# Binding the tyrosine-bearing sheet of ribosomal protein uL18

A tyrosine lies exposed on the β-sheet of uL18, a protein of the bacterial large ribosomal subunit. With a second tyrosine beside it and arginines and lysines nearby, it marks the target site for an 80-residue minibinder of three helices.

Target sequence: MSQIDKAARRQKIKARSRATVHGNATRPRLCVYRSLSQIYAQLIDDESGKTLMAVSTMSKDNAGLQGSKSERSAAVGKQLAEKAIAQGISNVVFDRNGFRYHGRIKALADGAREAGLIF

Starting binder sequence: DLAEELREMLRQIKEAERIFKEHLEAVERGDGEGSARFRRAYDMYDRAFGRIEELFAEYAEENGEPDDDASLERYLRQFQ

The two are predicted to dock like this:
Amino acid sequence: MSQIDKAARRQKIKARSRATVHGNATRPRLCVYRSLSQIYAQLIDDESGKTLMAVSTMSKDNAGLQGSKSERSAAVGKQLAEKAIAQGISNVVFDRNGFRYHGRIKALADGAREAGLIF
Amino acid sequence: DLAEELREMLRQIKEAERIFKEHLEAVERGDGEGSARFRRAYDMYDRAFGRIEELFAEYAEENGEPDDDASLERYLRQFQ
Repeated sequence: MSQIDKAARRQKIKARSRATVHGNATRPRLCVYRSLSQIYAQLIDDESGKTLMAVSTMSKDNAGLQGSKSERSAAVGKQLAEKAIAQGISNVVFDRNGFRYHGRIKALADGAREAGLIF
Repeated sequence: DLAEELREMLRQIKEAERIFKEHLEAVERGDGEGSARFRRAYDMYDRAFGRIEELFAEYAEENGEPDDDASLERYLRQFQ
């Protein structure tokens, strides 16, 4: 099992992403982070350095979420999109934070798009 | 020592996860100031988990175990 060092590869991709992905208050950066068992999605205003909103499978409101990790990730994406749209935010810049676009990351993004978020 | 290193990596993961939870709660209260702290904690998480994956890959090869998430989770239960 010879593999490219995953951590080093992801850091290189993160550095490139940070150089080209920039959000603001009206078109914030949708940043997705994944751990072994949880997923986190944030809308970040890079000009103020603040998180405008966040949803996660770890949030208290999601303690009752059922389904696979991907199904719960899609629910998180929908929840974030609904919050954003309710506050007048429909356009975001997607930052997958060095993760490949599949699995839980894709599920979250698909859920967000289905709920009306544009990116 | 391998077991010592694994326990230290798991400790760092628990610390990072504590910071993740604090930030989520702060944002729910309207306090989004912790974005940089969250990012630093996630970088710590990412390094620690990456090291765990490296150590498990060596263990799995030596012991004929599959190198997959289920096997890794089972393996890590020994150190928790």

All structures here are computed, and every effect on binding is a judgment drawn from a prediction of the interface rather than a measurement.

## Helix 1 across the sheet

The first design changes binder Phe20 to Leu and scores below the start. The phenylalanine rests against target Tyr40, whereas the leucine meets target Tyr33 in a shifted pose. Some contacts form elsewhere, but binder His23 loses its hydrogen bond to target Gln42, as does binder Tyr45 to the backbone of target Leu36. A flat phenyl ring probably fits these tyrosines better than a shorter, branched side chain. Phe20 stays.

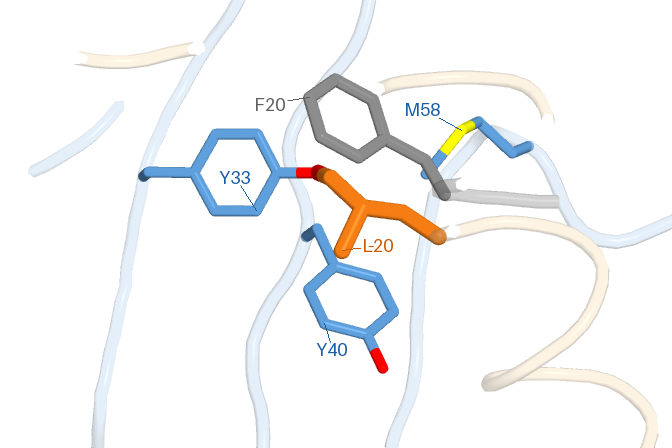
Binder Phe20 to Leu, with the old side chain in gray, the new one in orange, and target Tyr33, Tyr40 and Met58 in blue. In every panel, a dashed line is a polar contact in that particular model; the text goes by what most predictions agree on, which may be fewer bonds.

One turn along the helix, binder Leu24 to Ala is predicted to be strongly deleterious. The leucine lies against target Tyr40 and Ser56. With alanine, the binder cannot be placed reliably, so there are no new contacts to interpret. A lone methyl group presumably leaves too much of this surface uncovered, and the leucine is kept.

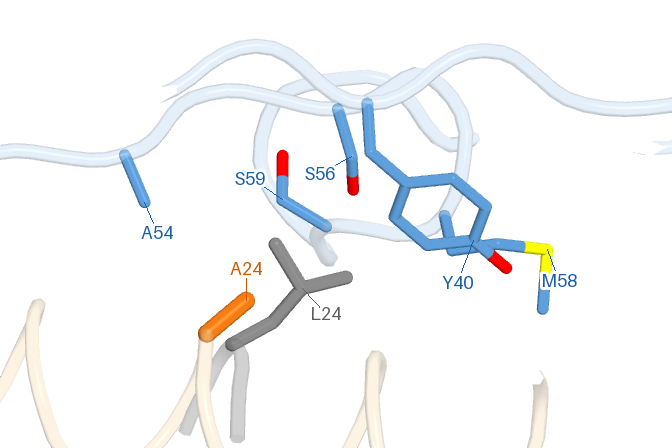
Binder Leu24 to Ala, with target Tyr40, Ala54, Ser56, Met58 and Ser59.

Changing binder Val27 to Met gives a design that scores far below the start. Valine nestles among target Thr51, Met53 and Ala54, while methionine contacts Thr51 and Leu52, and the binder moves. Despite gains elsewhere, the backbone hydrogen bond between binder Gly32 and target Thr51 disappears, along with the salt bridge from binder Glu33 to target Lys50. The longer side chain seems to lever the neighboring loop off this strand. The start remains the best design so far.

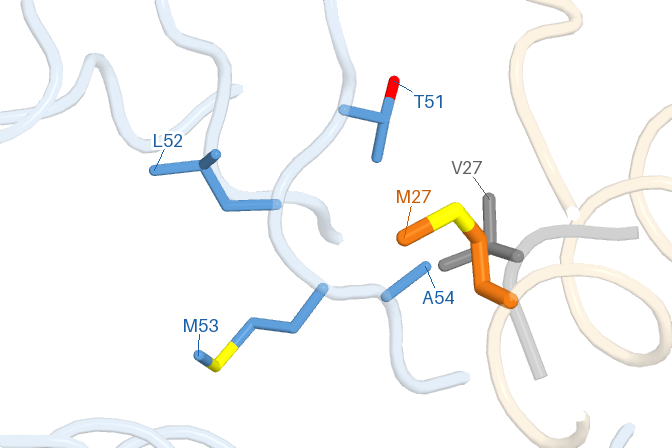
Binder Val27 to Met, beside target Thr51, Leu52, Met53 and Ala54.

## The flanks and center of the site

The next design combines binder Gly34 to Ile, in the loop after helix 1, with Glu73 to Asp, in helix 3. The pair is predicted to be beneficial. Where glycine has no lasting contact, isoleucine settles against target Ile44, Gly49 and Lys50, and its backbone hydrogen-bonds to that of Gly49. On the other flank, Asp73 keeps the glutamate's contact with target Leu36 and its salt bridge to Lys69, and adds bridges to target Arg34 and Arg104.

The pose shifts too, drawing binder Tyr42 away from target Tyr33. Added nonpolar contact and better charge pairing are both plausible explanations, but neither substitution is tested alone. Both are carried forward.

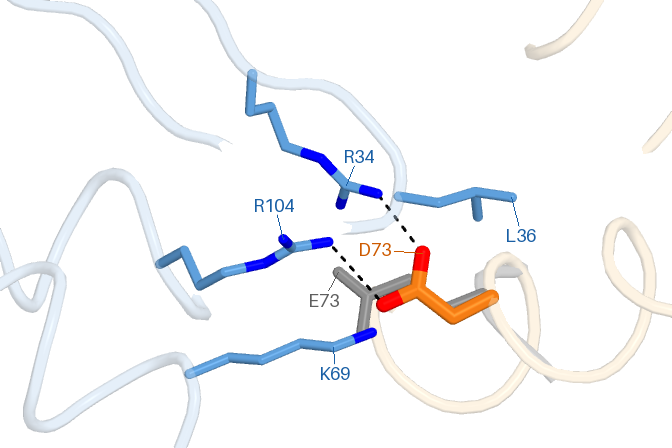
Binder Glu73 to Asp, with the old binder laid onto the new pose, near target Arg34, Leu36, Lys69 and Arg104.

In helix 2, binder Tyr42 to Met scores far above the best design so far. In the current pose, the tyrosine hydrogen-bonds to target Asn97. Methionine instead lies against target Tyr33, and helix 1 adjusts: binder Ile13 reaches target Ser35, while binder Glu17 leaves target Tyr40 for Gln38 and Met58. A flexible, nonpolar chain may mold itself to the target's ring where a rigid tyrosine cannot. Met42 is retained from here on.

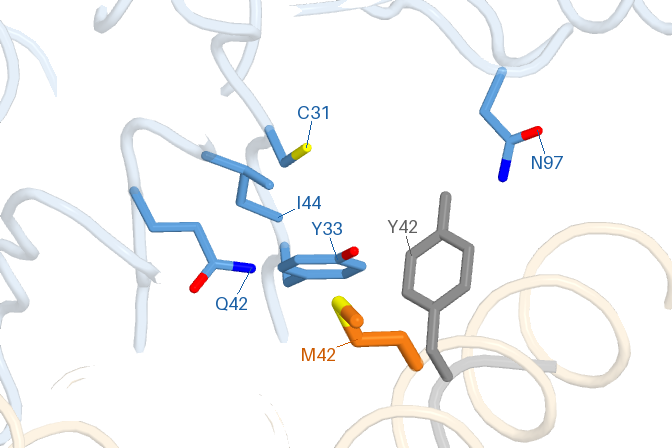
Binder Tyr42 to Met, among target Cys31, Tyr33, Gln42, Ile44 and Asn97.

## Between the rim and the tyrosine patch

Further along helix 2, binder Glu58 to Leu is predicted to be neutral. Either side chain touches target Gln3, which binder Glu61 now also reaches. This rim contact appears indifferent to whether the residue is charged or nonpolar, and the glutamate stays.

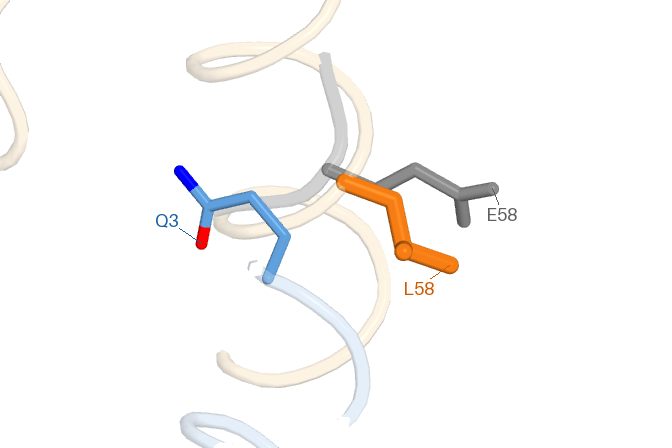
Binder Glu58 to Leu, next to target Gln3.

Binder Phe20 to Gln, made together with Asp68 to Ser, scores far below the best design so far. Phe20 now contacts both target Tyr33 and Tyr40, and glutamine reaches the same rings. Asp68 only grazes target His102, and serine has no stable partner. Binder Glu28 also loses its hydrogen bond to target Ser59, and binder Phe49 parts from target Phe99. A polar amide is probably a poor replacement for the phenyl ring, in keeping with the leucine result, although the serine's share cannot be separated out. Neither substitution is kept.

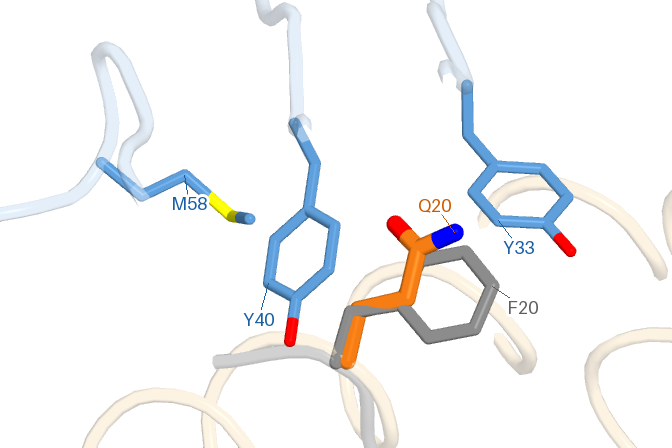
Binder Phe20 to Gln, with target Tyr33, Tyr40 and Met58.

Pairing binder Gly32 to Glu with Phe38 to Ala leaves the prediction about level. Glu32 preserves the backbone hydrogen bond to target Thr51 and adds contact with target Lys50. Alanine gives up the phenylalanine's contact with target Gln42, and helix 1 loses the links from Leu24 to target Tyr40 and from Glu28 to target Ser59. Each substitution may matter little, or their effects may cancel. The pair is set aside.

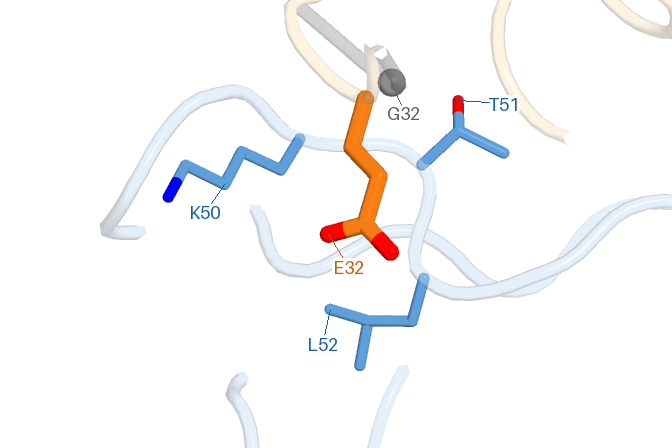
Binder Gly32 to Glu, alongside target Lys50, Thr51 and Leu52.

At the binder's amino terminus, Asp1 to Ser is predicted to be neutral and is not adopted. Neither residue engages the target consistently, so there is little for the substitution to alter.

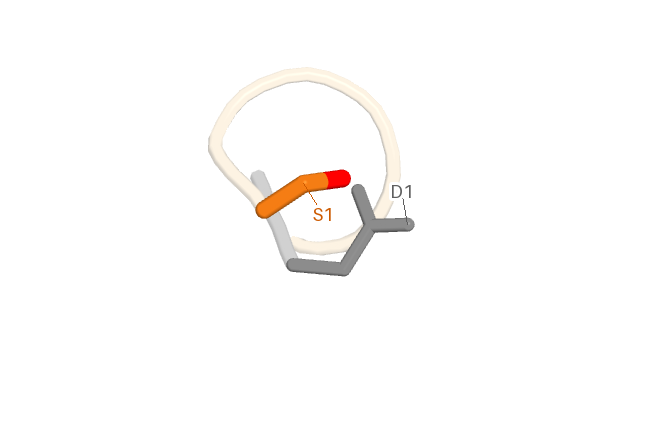
Binder Asp1 to Ser, with no target residue close enough to be drawn.

A design with binder Ala57 to Met and Asp67 to Leu scores about the same as the best design so far. Methionine reaches target Phe99 from a position that had no regular contact, while leucine forfeits the aspartate's salt bridge to target Arg100. Binder Phe49 leaves target Phe99, and binder Asp46 loses its hydrogen bond to target Asn97. This looks like an exchange of contacts without net gain, and neither substitution goes forward.

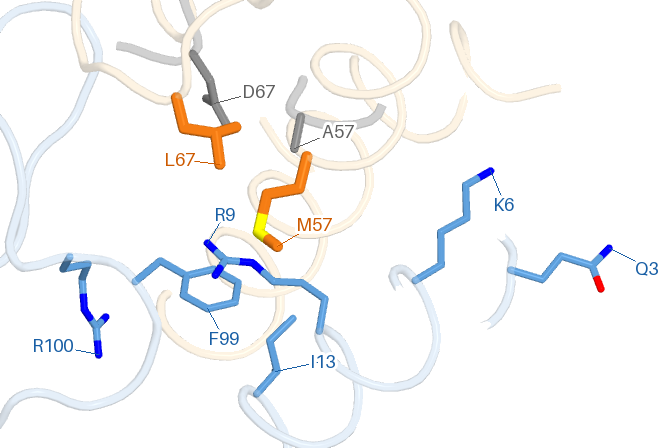
Binder Ala57 to Met and Asp67 to Leu, with target residues including Gln3, Arg9, Phe99 and Arg100.

Binder Gly32 to Lys, combined with Glu61 to Gln, is predicted to be neutral. Lysine keeps the backbone bond to target Thr51, and both touches target Leu52 and hydrogen-bonds to its backbone. Gln61 loses the glutamate's faint contact with target Met1 and Gln3. Designs with either charge at binder position 32 have now scored level, suggesting that its side chain matters little while the backbone pairing holds. The best design so far is unchanged.

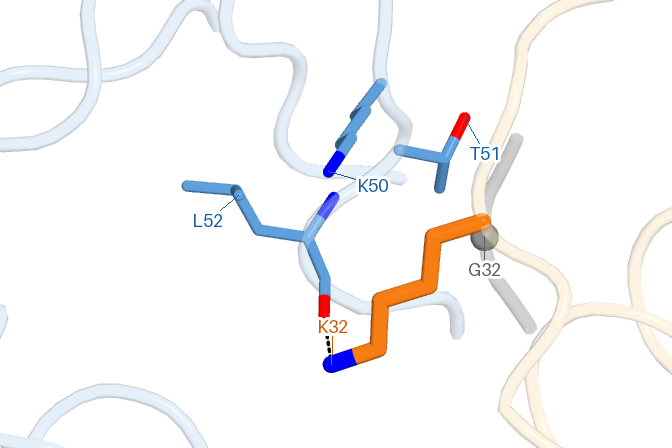
Binder Gly32 to Lys, alongside target Lys50, Thr51 and Leu52.

The substitution of binder Phe20 to Trp is predicted to be strongly deleterious. Tryptophan still meets target Tyr33 and Tyr40 and extends to Met58, though the bond from binder Glu28 to target Ser59 is lost. These contacts do not explain so large a drop, since neutral designs lose that bond too. With smaller, polar and larger replacements all faring worse, the likely requirement is the particular size and shape of phenylalanine, which stays.

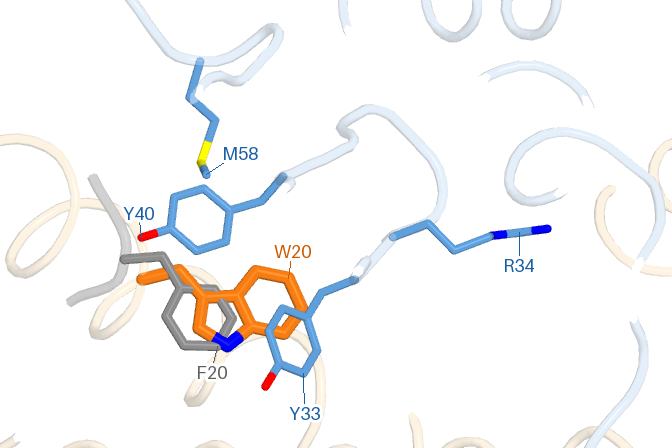
Binder Phe20 to Trp, with target Tyr33, Arg34, Tyr40 and Met58.

Back on helix 2, binder Ala57 to His makes no appreciable difference to the prediction. Alanine has no steady partner, and histidine merely brushes target Arg10, probably too lightly to matter. Alanine is kept.

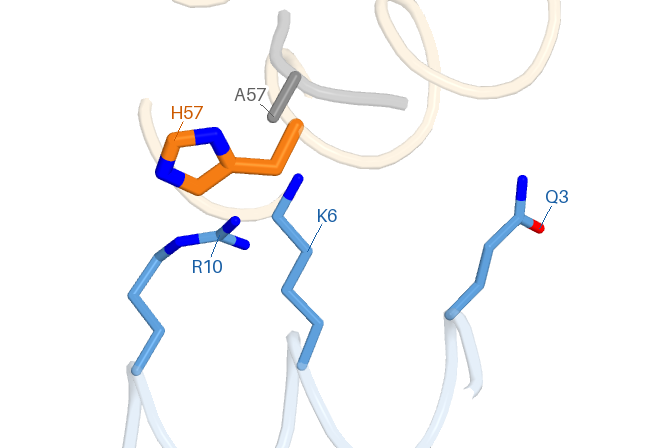
Binder Ala57 to His, near target Gln3, Lys6 and Arg10.

With binder Leu24 to Glu and Gly32 to Glu, the design scores below the best design so far. Leucine covers target Tyr40, Ala54, Met58 and Ser59. Glu24 touches target Ala54 and Val55 and hydrogen-bonds to Ser56 and Ser59, but leaves Tyr40 and Met58. Glu32 again keeps the backbone bond to target Thr51 and contacts Lys50. Position 24 is the likelier cause, given its sensitivity to alanine: new hydrogen bonds may not repay the cost of losing nonpolar contact and partly burying a charge. Both substitutions are dropped.

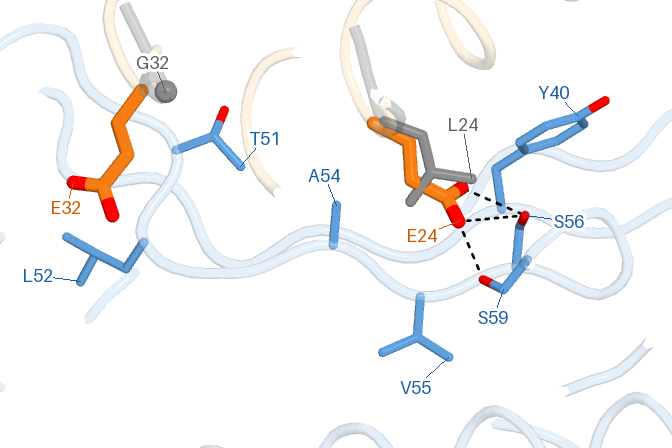
Binder Leu24 to Glu and Gly32 to Glu, with target residues including Tyr40, Thr51, Ala54, Ser56 and Ser59.

Binder Glu54 to Thr, facing the target's first helix, is predicted to be neutral. Glutamate skims target Ala7, Arg10 and Gln11, and threonine skims only Ala7 and Gln11. Binder Glu58 and Glu61 pick up contact with target Ile4, to no evident advantage, so Glu54 remains.

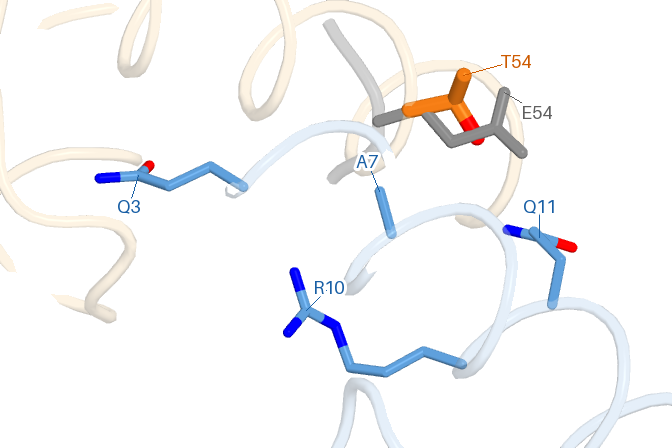
Binder Glu54 to Thr, facing target Gln3, Ala7, Arg10 and Gln11.

## Around the target's Arg34

In helix 1, binder Glu17 to Phe is predicted to be beneficial. Glutamate hydrogen-bonds to target Ser35 and leans on Gln38 and Met58. Phenylalanine stays in touch with those residues and spreads over target Tyr33, Arg34, Ile39 and Tyr40. Elsewhere, binder Asp46 gains a salt bridge to target Arg18, and binder Glu54 a hydrogen bond to target Gln11. Covering this part of the sheet with a broad, nonpolar ring seems to outweigh the lost hydrogen bond. Phe17 joins the best design so far.

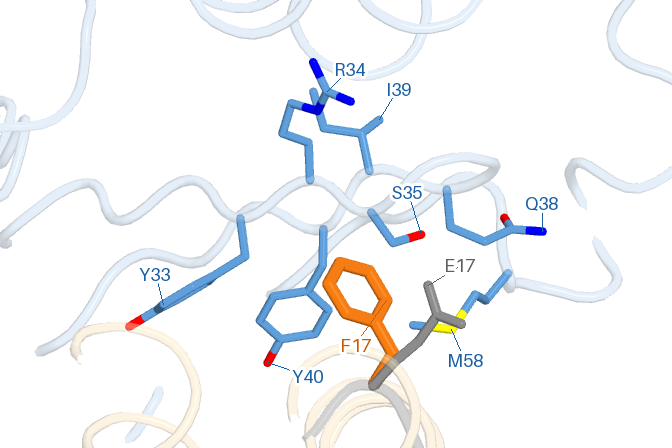
Binder Glu17 to Phe, with target Tyr33, Arg34, Ser35, Gln38, Ile39, Tyr40 and Met58.

In helix 3, binder Leu72 to Asp scores below the best design so far. Leucine makes only glancing contact with target Arg34. Aspartate forms a salt bridge to target Arg100, but binder Asp67 loses its own bridge to that arginine. The new charge may simply compete for an existing partner while crowding an already acidic stretch, and aspartate also suits a helix less well than leucine. Leu72 stays.

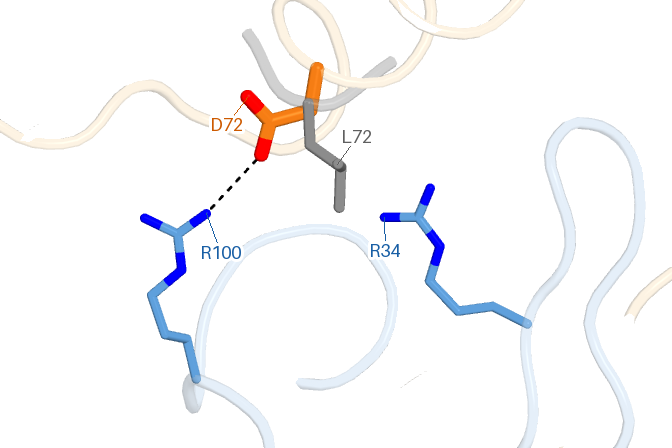
Binder Leu72 to Asp, near target Arg34 and Arg100.

## The whole interface

The best design overall carries Glu17 to Phe, Gly34 to Ile, Tyr42 to Met and Glu73 to Asp. It scores far above the start, and its interface is predicted with confidence.

Final binder sequence: DLAEELREMLRQIKEAFRIFKEHLEAVERGDGEISARFRRAMDMYDRAFGRIEELFAEYAEENGEPDDDASLDRYLRQFQ

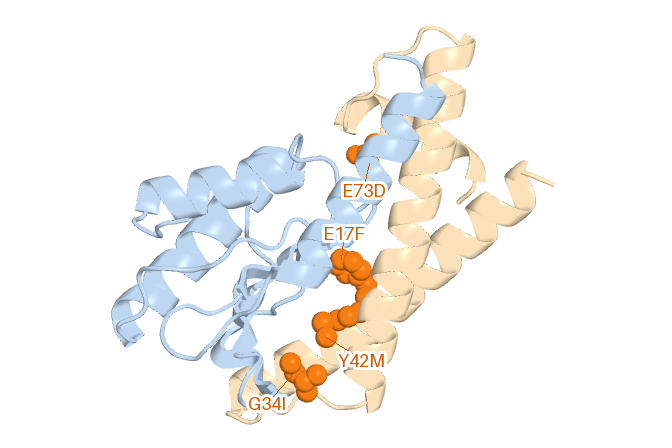
The whole final complex, with the target in pale blue, the binder in pale orange, and side chains that differ from the start as orange spheres.

The predictions favor a closely fitted, nonpolar cover over target Tyr33, Tyr40 and Met58. On the binder, this means phenylalanines at positions 17 and 20, leucine at 24 and a flexible methionine at 42, with a compact valine at 27 beside target Thr51. On one flank, the favored loop pairs its backbone with target Gly49 and Thr51 and sets Ile34 against target Ile44. On the other, binder Asp69 and Asp73 meet target Arg34 and Arg104. The support for Ile34 and Asp73 applies only to the two together.

The predictions disfavor shrinking, enlarging or adding polarity to binder position 20, a tiny or charged residue at 24, a long side chain at 27, and another acid at 72. The substitutions tried at the amino terminus and along the far end of helix 2 change little. An extra contact is no guarantee of better predicted binding to this target, where the fit of nonpolar side chains over the sheet appears to count most.